Designing a minibinder against a DUF3347 domain-containing protein

The chemical problem at this site is how to cover a patch of methionines and aromatic rings while accommodating the lysines, arginines and serines around it. This mostly helical surface belongs to a DUF3347 domain-containing protein from Spirochaetia, and the sequence shown may be just one domain of it. All structures and outcomes here come from computation, with nothing measured at the bench.

Target: MKTNRMNLSLLTISLSALLALTYCGDKSEEQPPEESNTNPVVTLDGTPAQNMITVMEMGVNALKNNSENPAAAAGELNSIMASYNITDIRDQARAAKEAGQGATDEEKNRFKALMEEYKTLATDVGGKDPAAFNAAHSEWSRLWSIN

Starting 71-residue binder: SPEEEEAEKAVKKLIKEVEKALKEGDFERAEKALNIAEEIVKEMMKEGDPVWFMIDLYVSQLRWALNRRRQ

Backbone model:
């Protein structure tokens, strides 16, 4: 049910022309004030389990490649979180598991290894500059957890 | 499994309680809830389901946040 008729309360609405197209399209206002991180959400082609592995690998690599630069590690985590809908991928993986289409044993083991590696790297990076790193790490950790 | 569902439900509630207690500055309440959540997560991780490793990541972050706030 699409009920996006918010601006019909304006007295000057010239509705006689193309009402269906007007409400069907993006009446899209400007997005909120732009931040440097307005990248479109990327859609991954794998199974939900494979997509979880892919995005967690990106997080591990963000920390591994920036182990001596906590601010850059944080920036890369923020970029990943802006580009990929982690909670949606996680929820799809849960739904797939409930439908009997869950991760293989190899995929489960791979993901657990990535999680352990991420924690080790995050401890090291956060120890070097907590103020630069912790906000991104906190949000990353929250998005992977249960809602 | 019913045991996993019950554990997830309990940990979800405990996490929300920790978050609320931290926001309110009630560090004793936060620590009590966090201790329980940590025990549940540690036990459930023995079964190897990846979901518990994801939950453990956030619970660990909450412990670190509590330690910082109590200084």
């Amino acid at each position: 049910m699409k009920t996006n008729r918010m601006n019909l309360s304006l007295l000057t609405i010239s509705l006689s022309a193309l009402l269906a197209l007007t409400y069907c399209g993006d009446k899209s206002e400007e997005q909120p004030p732009e931040e440097s991180n307005t990248n479109p959400v990327v859609t991954l082609d794998g199974t939900p389990a494979q997509n979880m592995i892919t995005v967690m690998e990106m997080g591990v690599n963000a920390l591994k490649n920036n182990s001596e630069n906590p601010a850059a590690a944080a920036g890369e985590l923020n970029s990943i979180m802006a580009s990929y809908n982690i909670t949606d991928i996680r929820d799809q993986a849960r739904a797939a598991k409930e439908a009997g289409q869950g991760a293989t044993d190899e995929e489960k083991n791979r993901f657990k290894a990535l999680m352990e590696e991420y924690k080790t790297l995050a401890t090291d990076v956060g120890g070097k500059d907590p103020a630069a790193f912790n906000a991104a790490h906190s949000e990353w950790s929250r998005l992977w957890s249960i809602n | 499994s019913p045991e996993e569902e019950e554990a997830e439900k309990a940990v979800k509630k405990l996490i929300k309680e920790v978050e609320k207690a931290l926001k309110e500055g009630d560090f004793e309440r936060a620590e009590k809830a966090l201790n329980i959540a940590e025990e549940i997560v540690k036990e459930m991780m023995k079964e190897g389901d990846p979901v518990w490793f994801m939950i453990d990541l956030y619970v660990s972050q909450l412990r670190w946040a509590l330690n910082r706030r109590r200084q």

In the starting model, the binder's third helix supplies most contacts, placing M54 and L57 against the target's M115 and nearby aromatics. Binder E8, D49 and D56 form salt bridges with target R94, K97 and K119, respectively. Each step modifies the current lead, and only improvements are carried forward.

The first step is S60E, and the predicted effect is strongly negative. Serine, on the third helix, only grazes target K119. Glutamate finds no steady partner, the binder shifts, and its K12 leaves target N147. These contacts hardly explain so large a penalty.

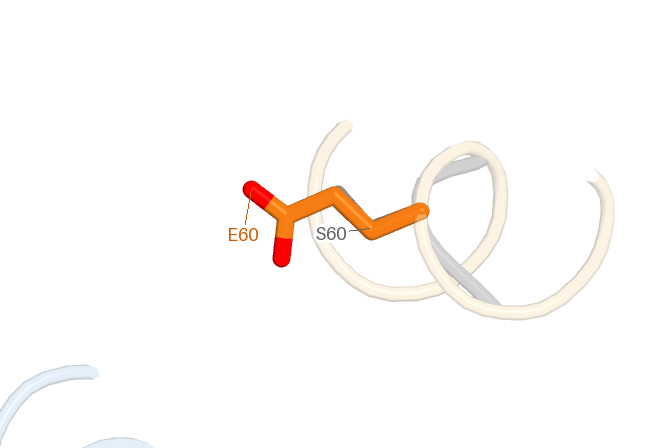
S60E, with the old side chain gray and the new one orange; target residues, blue in other close-ups, are too distant to be drawn. These views use one predicted model apiece and draw its polar contacts as dashes; only those that persist from model to model count as bonds in the text.

For D49N, the predicted effect is also strongly negative. This loop aspartate pairs with target K97, and with asparagine the binder cannot be placed reliably. Since the two side chains are similar in shape, the missing charge is the likely cause.

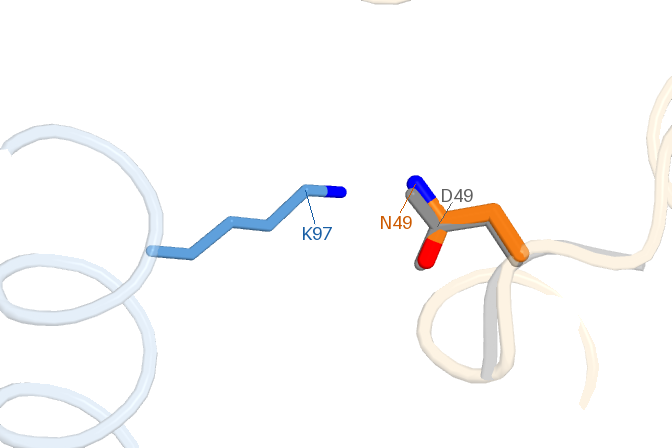
D49N overlaid on the earlier pose, beside target K97.

P50Q has a negative predicted effect. Proline, at the start of the third helix, rests against target K108 and K112. Glutamine trades K112 for F111, and as the binder moves, its F53 loses target M115. Proline's rigidity may help seat this end of the helix.

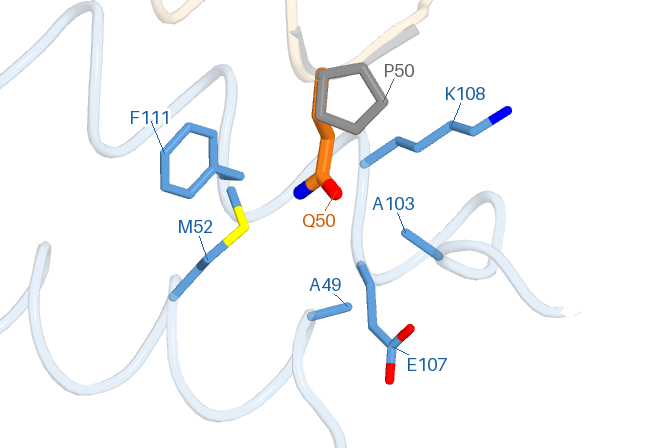
P50Q among target M52, A103, K108 and F111.

The next step combines K12G and G48A, with a negative predicted effect. Lysine on the first helix lies against target I146 and N147, whereas glycine only brushes I146. Loop position 48 stays marginal to the interface. Lost packing is a plausible cause, but neither swap is tested alone.

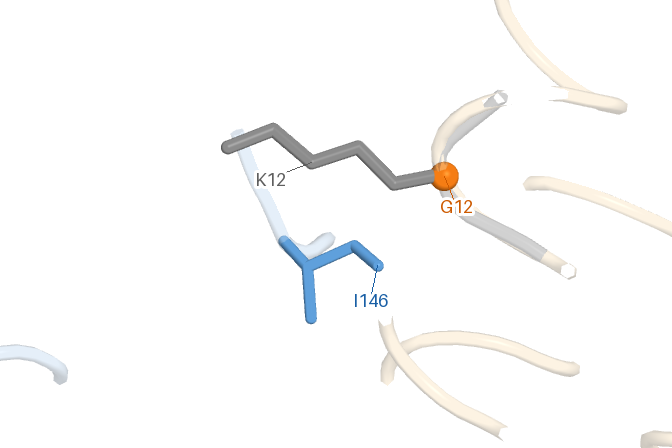
K12G beside target I146.

With L57F, the predicted effect is sharply negative. Leucine sits mid-interface among target M115, Y118, K119 and S141, and phenylalanine yields no trustworthy arrangement of the complex. A larger, rigid ring probably does not fit there.

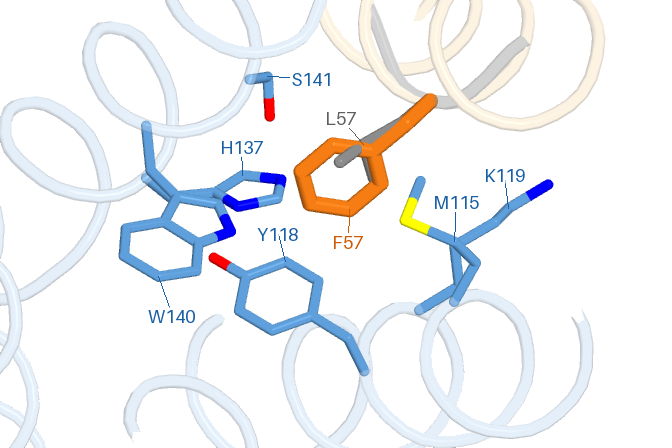
L57F overlaid on the earlier pose, with target M115, Y118, K119 and S141.

Y58R has a positive predicted effect and enters the current lead. Arginine retains tyrosine's contacts from the third helix to target S141, R142 and S145, and adds hydrogen bonds to the side chain and backbone of S138. Binder Q61 also gains target S141. Arginine's long stem apparently replaces the ring's packing while its tip reaches new acceptors.

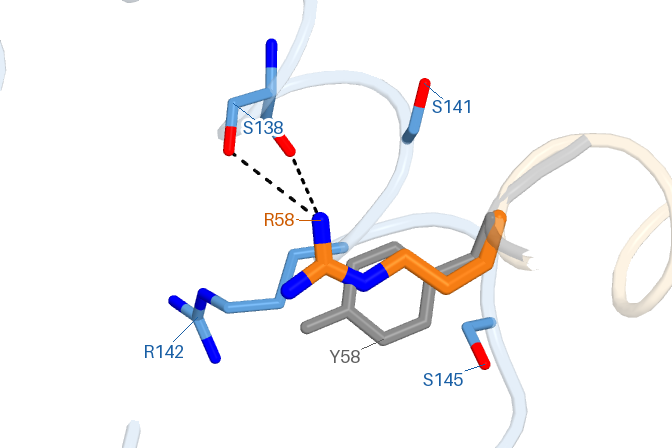
Y58R with target S138, S141, R142 and S145.

The predicted effect of W64S is strongly negative. In the current lead, this tryptophan near the third helix's far end covers target G126 and H137. Serine leaves the binder's placement uncertain, suggesting that the broad ring anchors that end.

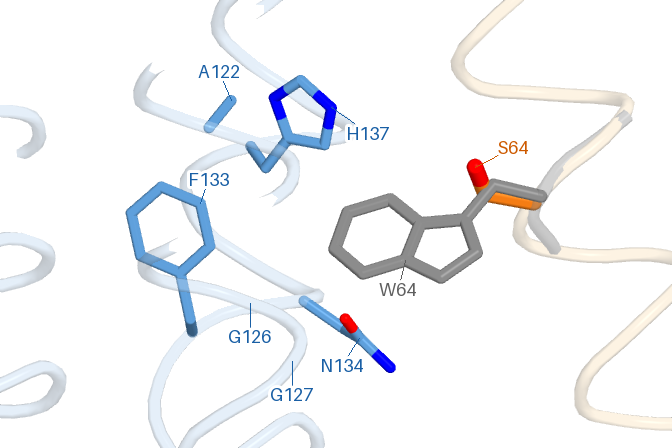
W64S overlaid on the earlier pose, near target G126, N134 and H137.

Next comes M54G, whose predicted effect is positive, so it is kept. Methionine contacts target M52, R90, F111, M115 and W144, while glycine merely skims the surface. The binder resettles: its V11 meets target I146, its P50 meets target M52, and its E47 makes a backbone hydrogen bond with target K108, although its R68 leaves target P130. For all its contacts, methionine may have been propping the surfaces apart.

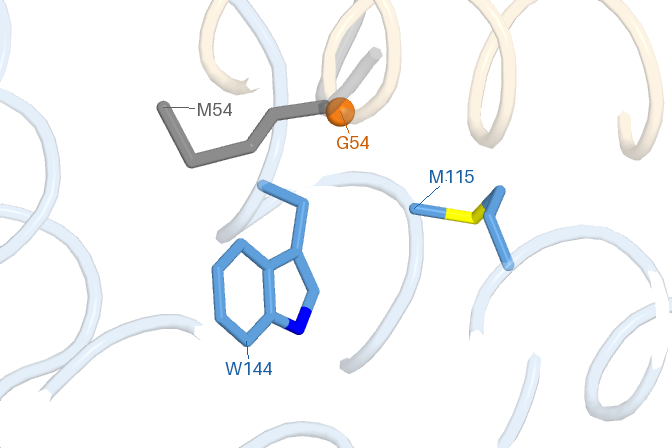
M54G opposite target M115 and W144.

F53Y gives a positive predicted effect and joins the current lead. Either ring lies against target F111 and K112. The binder shifts, bringing its V51 onto target A93, while R58 loses its bond to the target's S138 backbone and S60 leaves target K119. The added hydroxyl has no evident partner, so the reason for the gain is unclear.

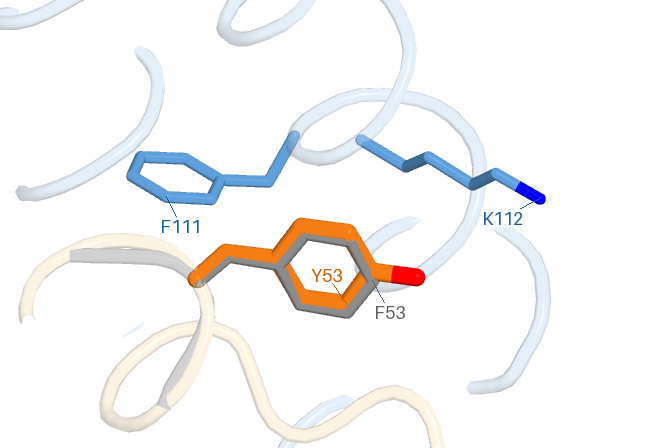
F53Y with target F111 and K112.

Together, P50R and R68T have a strongly negative predicted effect. Proline now nestles among target M52, A103 and F111, of which arginine keeps only F111. Position 68 just grazes target P130 either way. The binder moves and loses its recently gained V11, E47 and V51 contacts. Removing proline is the likelier culprit given P50Q, though this step cannot separate the swaps.

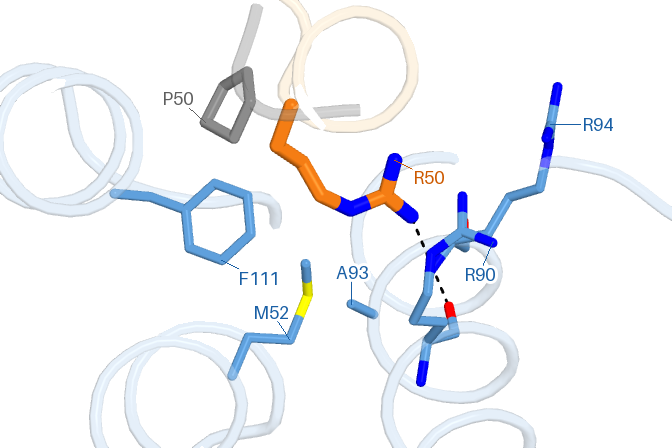
P50R with target M52, R90, R94 and F111.

For V11P, the predicted effect is heavily negative. Valine touches target I146, whereas proline makes no lasting contact, and binder I55 loses I146 too. Proline probably distorts the first helix, since it cannot donate a backbone hydrogen bond.

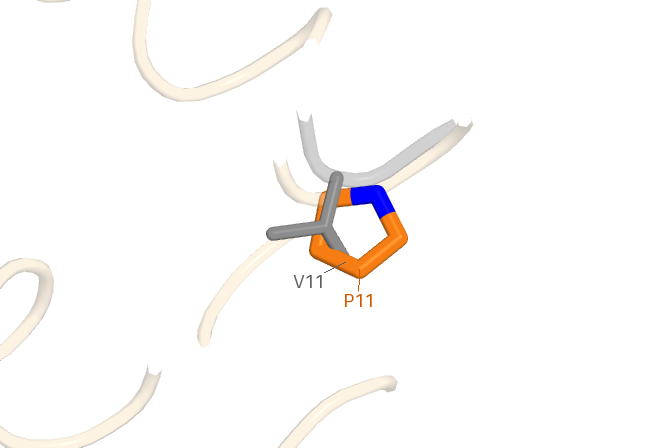
V11P, with no target residue near enough to be drawn.

V51I and I55H arrive together on the third helix; the predicted effect is positive, and both are kept. Position 51 moves from target A93 and R94 to R90. At 55, isoleucine's contact with target I146 gives way to histidine's hydrogen bonds with the side chain and backbone of S145. The shifted binder loses first-helix contacts with target I146 and brings its K12 near the like-charged target R94. The new bonds may outweigh those costs, but the credit belongs to the pair.

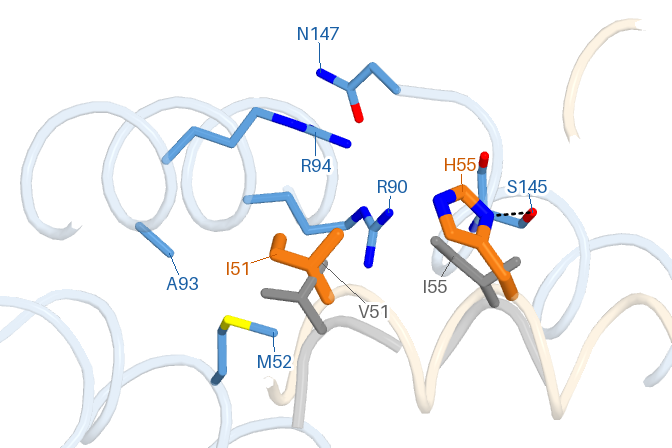
V51I and I55H with target R90, A93, R94 and S145.

G54S has a negative predicted effect. Where glycine makes only glancing contacts, serine presses against target W144 and the binder shifts. With both methionine and serine faring worse than glycine, this position seems best left without a side chain.

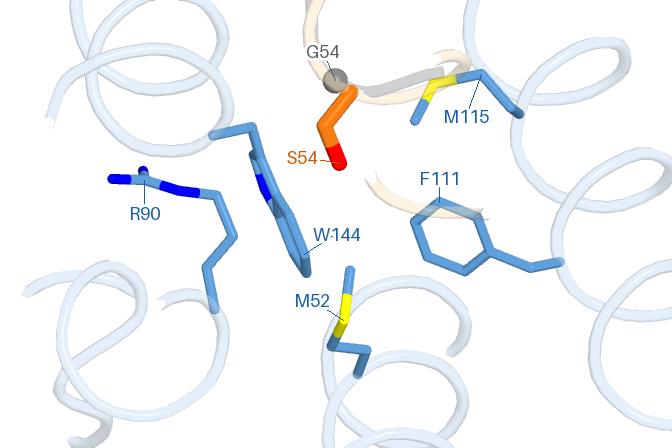
G54S with target F111, M115 and W144.

The predicted effect of L14S is neutral, so the current lead stands. Neither residue at this first-helix position contacts the target steadily, which fits the lack of change.

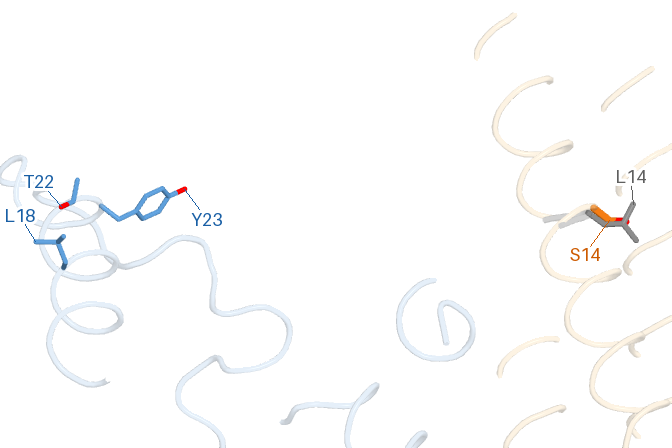
L14S with target L18, T22 and Y23.

With Q61M, the predicted effect is negative. Both side chains lie against target H137, S138 and S141, and the shifted binder even gains contacts through R58 and S60. Glutamine may suit this polar patch better, but the contacts do not settle it.

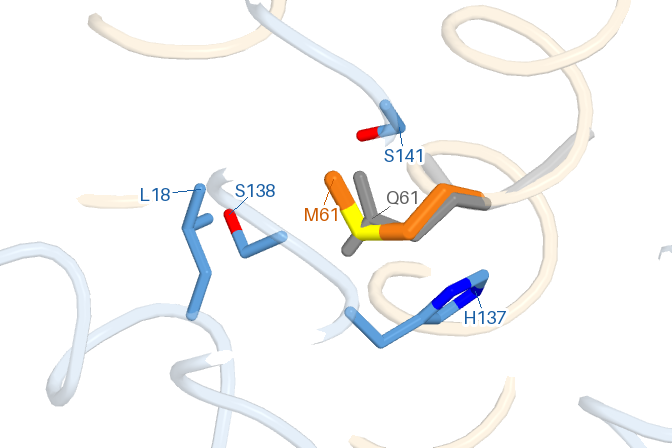
Q61M with target H137, S138 and S141.

E4M is about neutral in its predicted effect and is not kept. The first helix's salt bridge to target K97 dwindles to a light touch, and binder H55 loses its bond to the target's S145 backbone. This bridge appears dispensable, perhaps because binder D49 also pairs with that lysine.

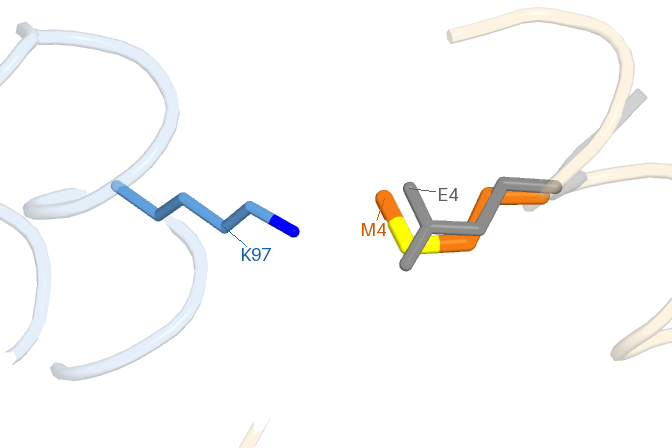
E4M beside target K97.

Combining I51E with Q61Y gives a negative predicted effect. Glutamate exchanges isoleucine's packing against target R90 for a salt bridge with R94. Tyrosine keeps glutamine's contacts and adds a hydrogen bond to target N134, and the binder shifts. The added bonds do not explain the decline, and neither swap can be blamed alone.

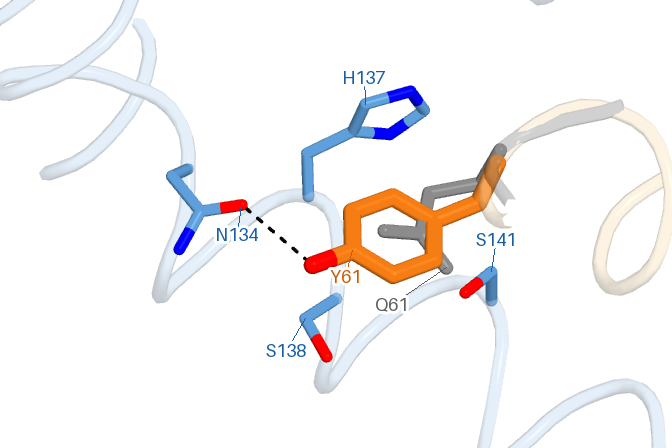
Q61Y with target N134, H137, S138 and S141.

The best design overall carries V51I, F53Y, M54G, I55H and Y58R. It is predicted to be far better than the start, and its interface is modelled with confidence.

Final binder: SPEEEEAEKAVKKLIKEVEKALKEGDFERAEKALNIAEEIVKEMMKEGDPIWYGHDLRVSQLRWALNRRRQ

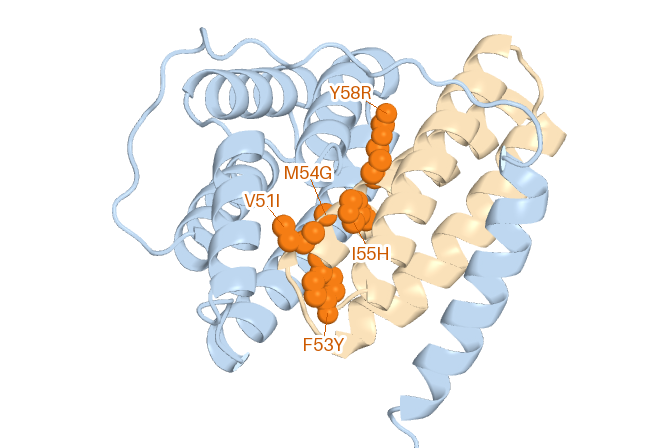
The final complex, with the target pale blue, the binder pale orange, and side chains that differ from the start as orange spheres.

The predictions favor a binder whose third helix lies snugly along this target. That means proline at 50 against target M52 and F111, tyrosine at 53 beside target K112, glycine at 54 opposite target W144, leucine at 57 against target M115 and Y118, and a broad ring at 64 near target H137.

Along the target's serines, S138, S141 and S145, they favor polar side chains: arginine at 58, glutamine at 61, and histidine at 55, the last supported only together with isoleucine at 51. Acidic residues face the target's basic rim, where the charge of binder D49 appears to matter much more than that of E4; the E8 and D56 bridges are untested. The predictions argue against added bulk at 54 or 57, glutamate at 60, proline at 11, and judging a swap simply by the contacts it adds.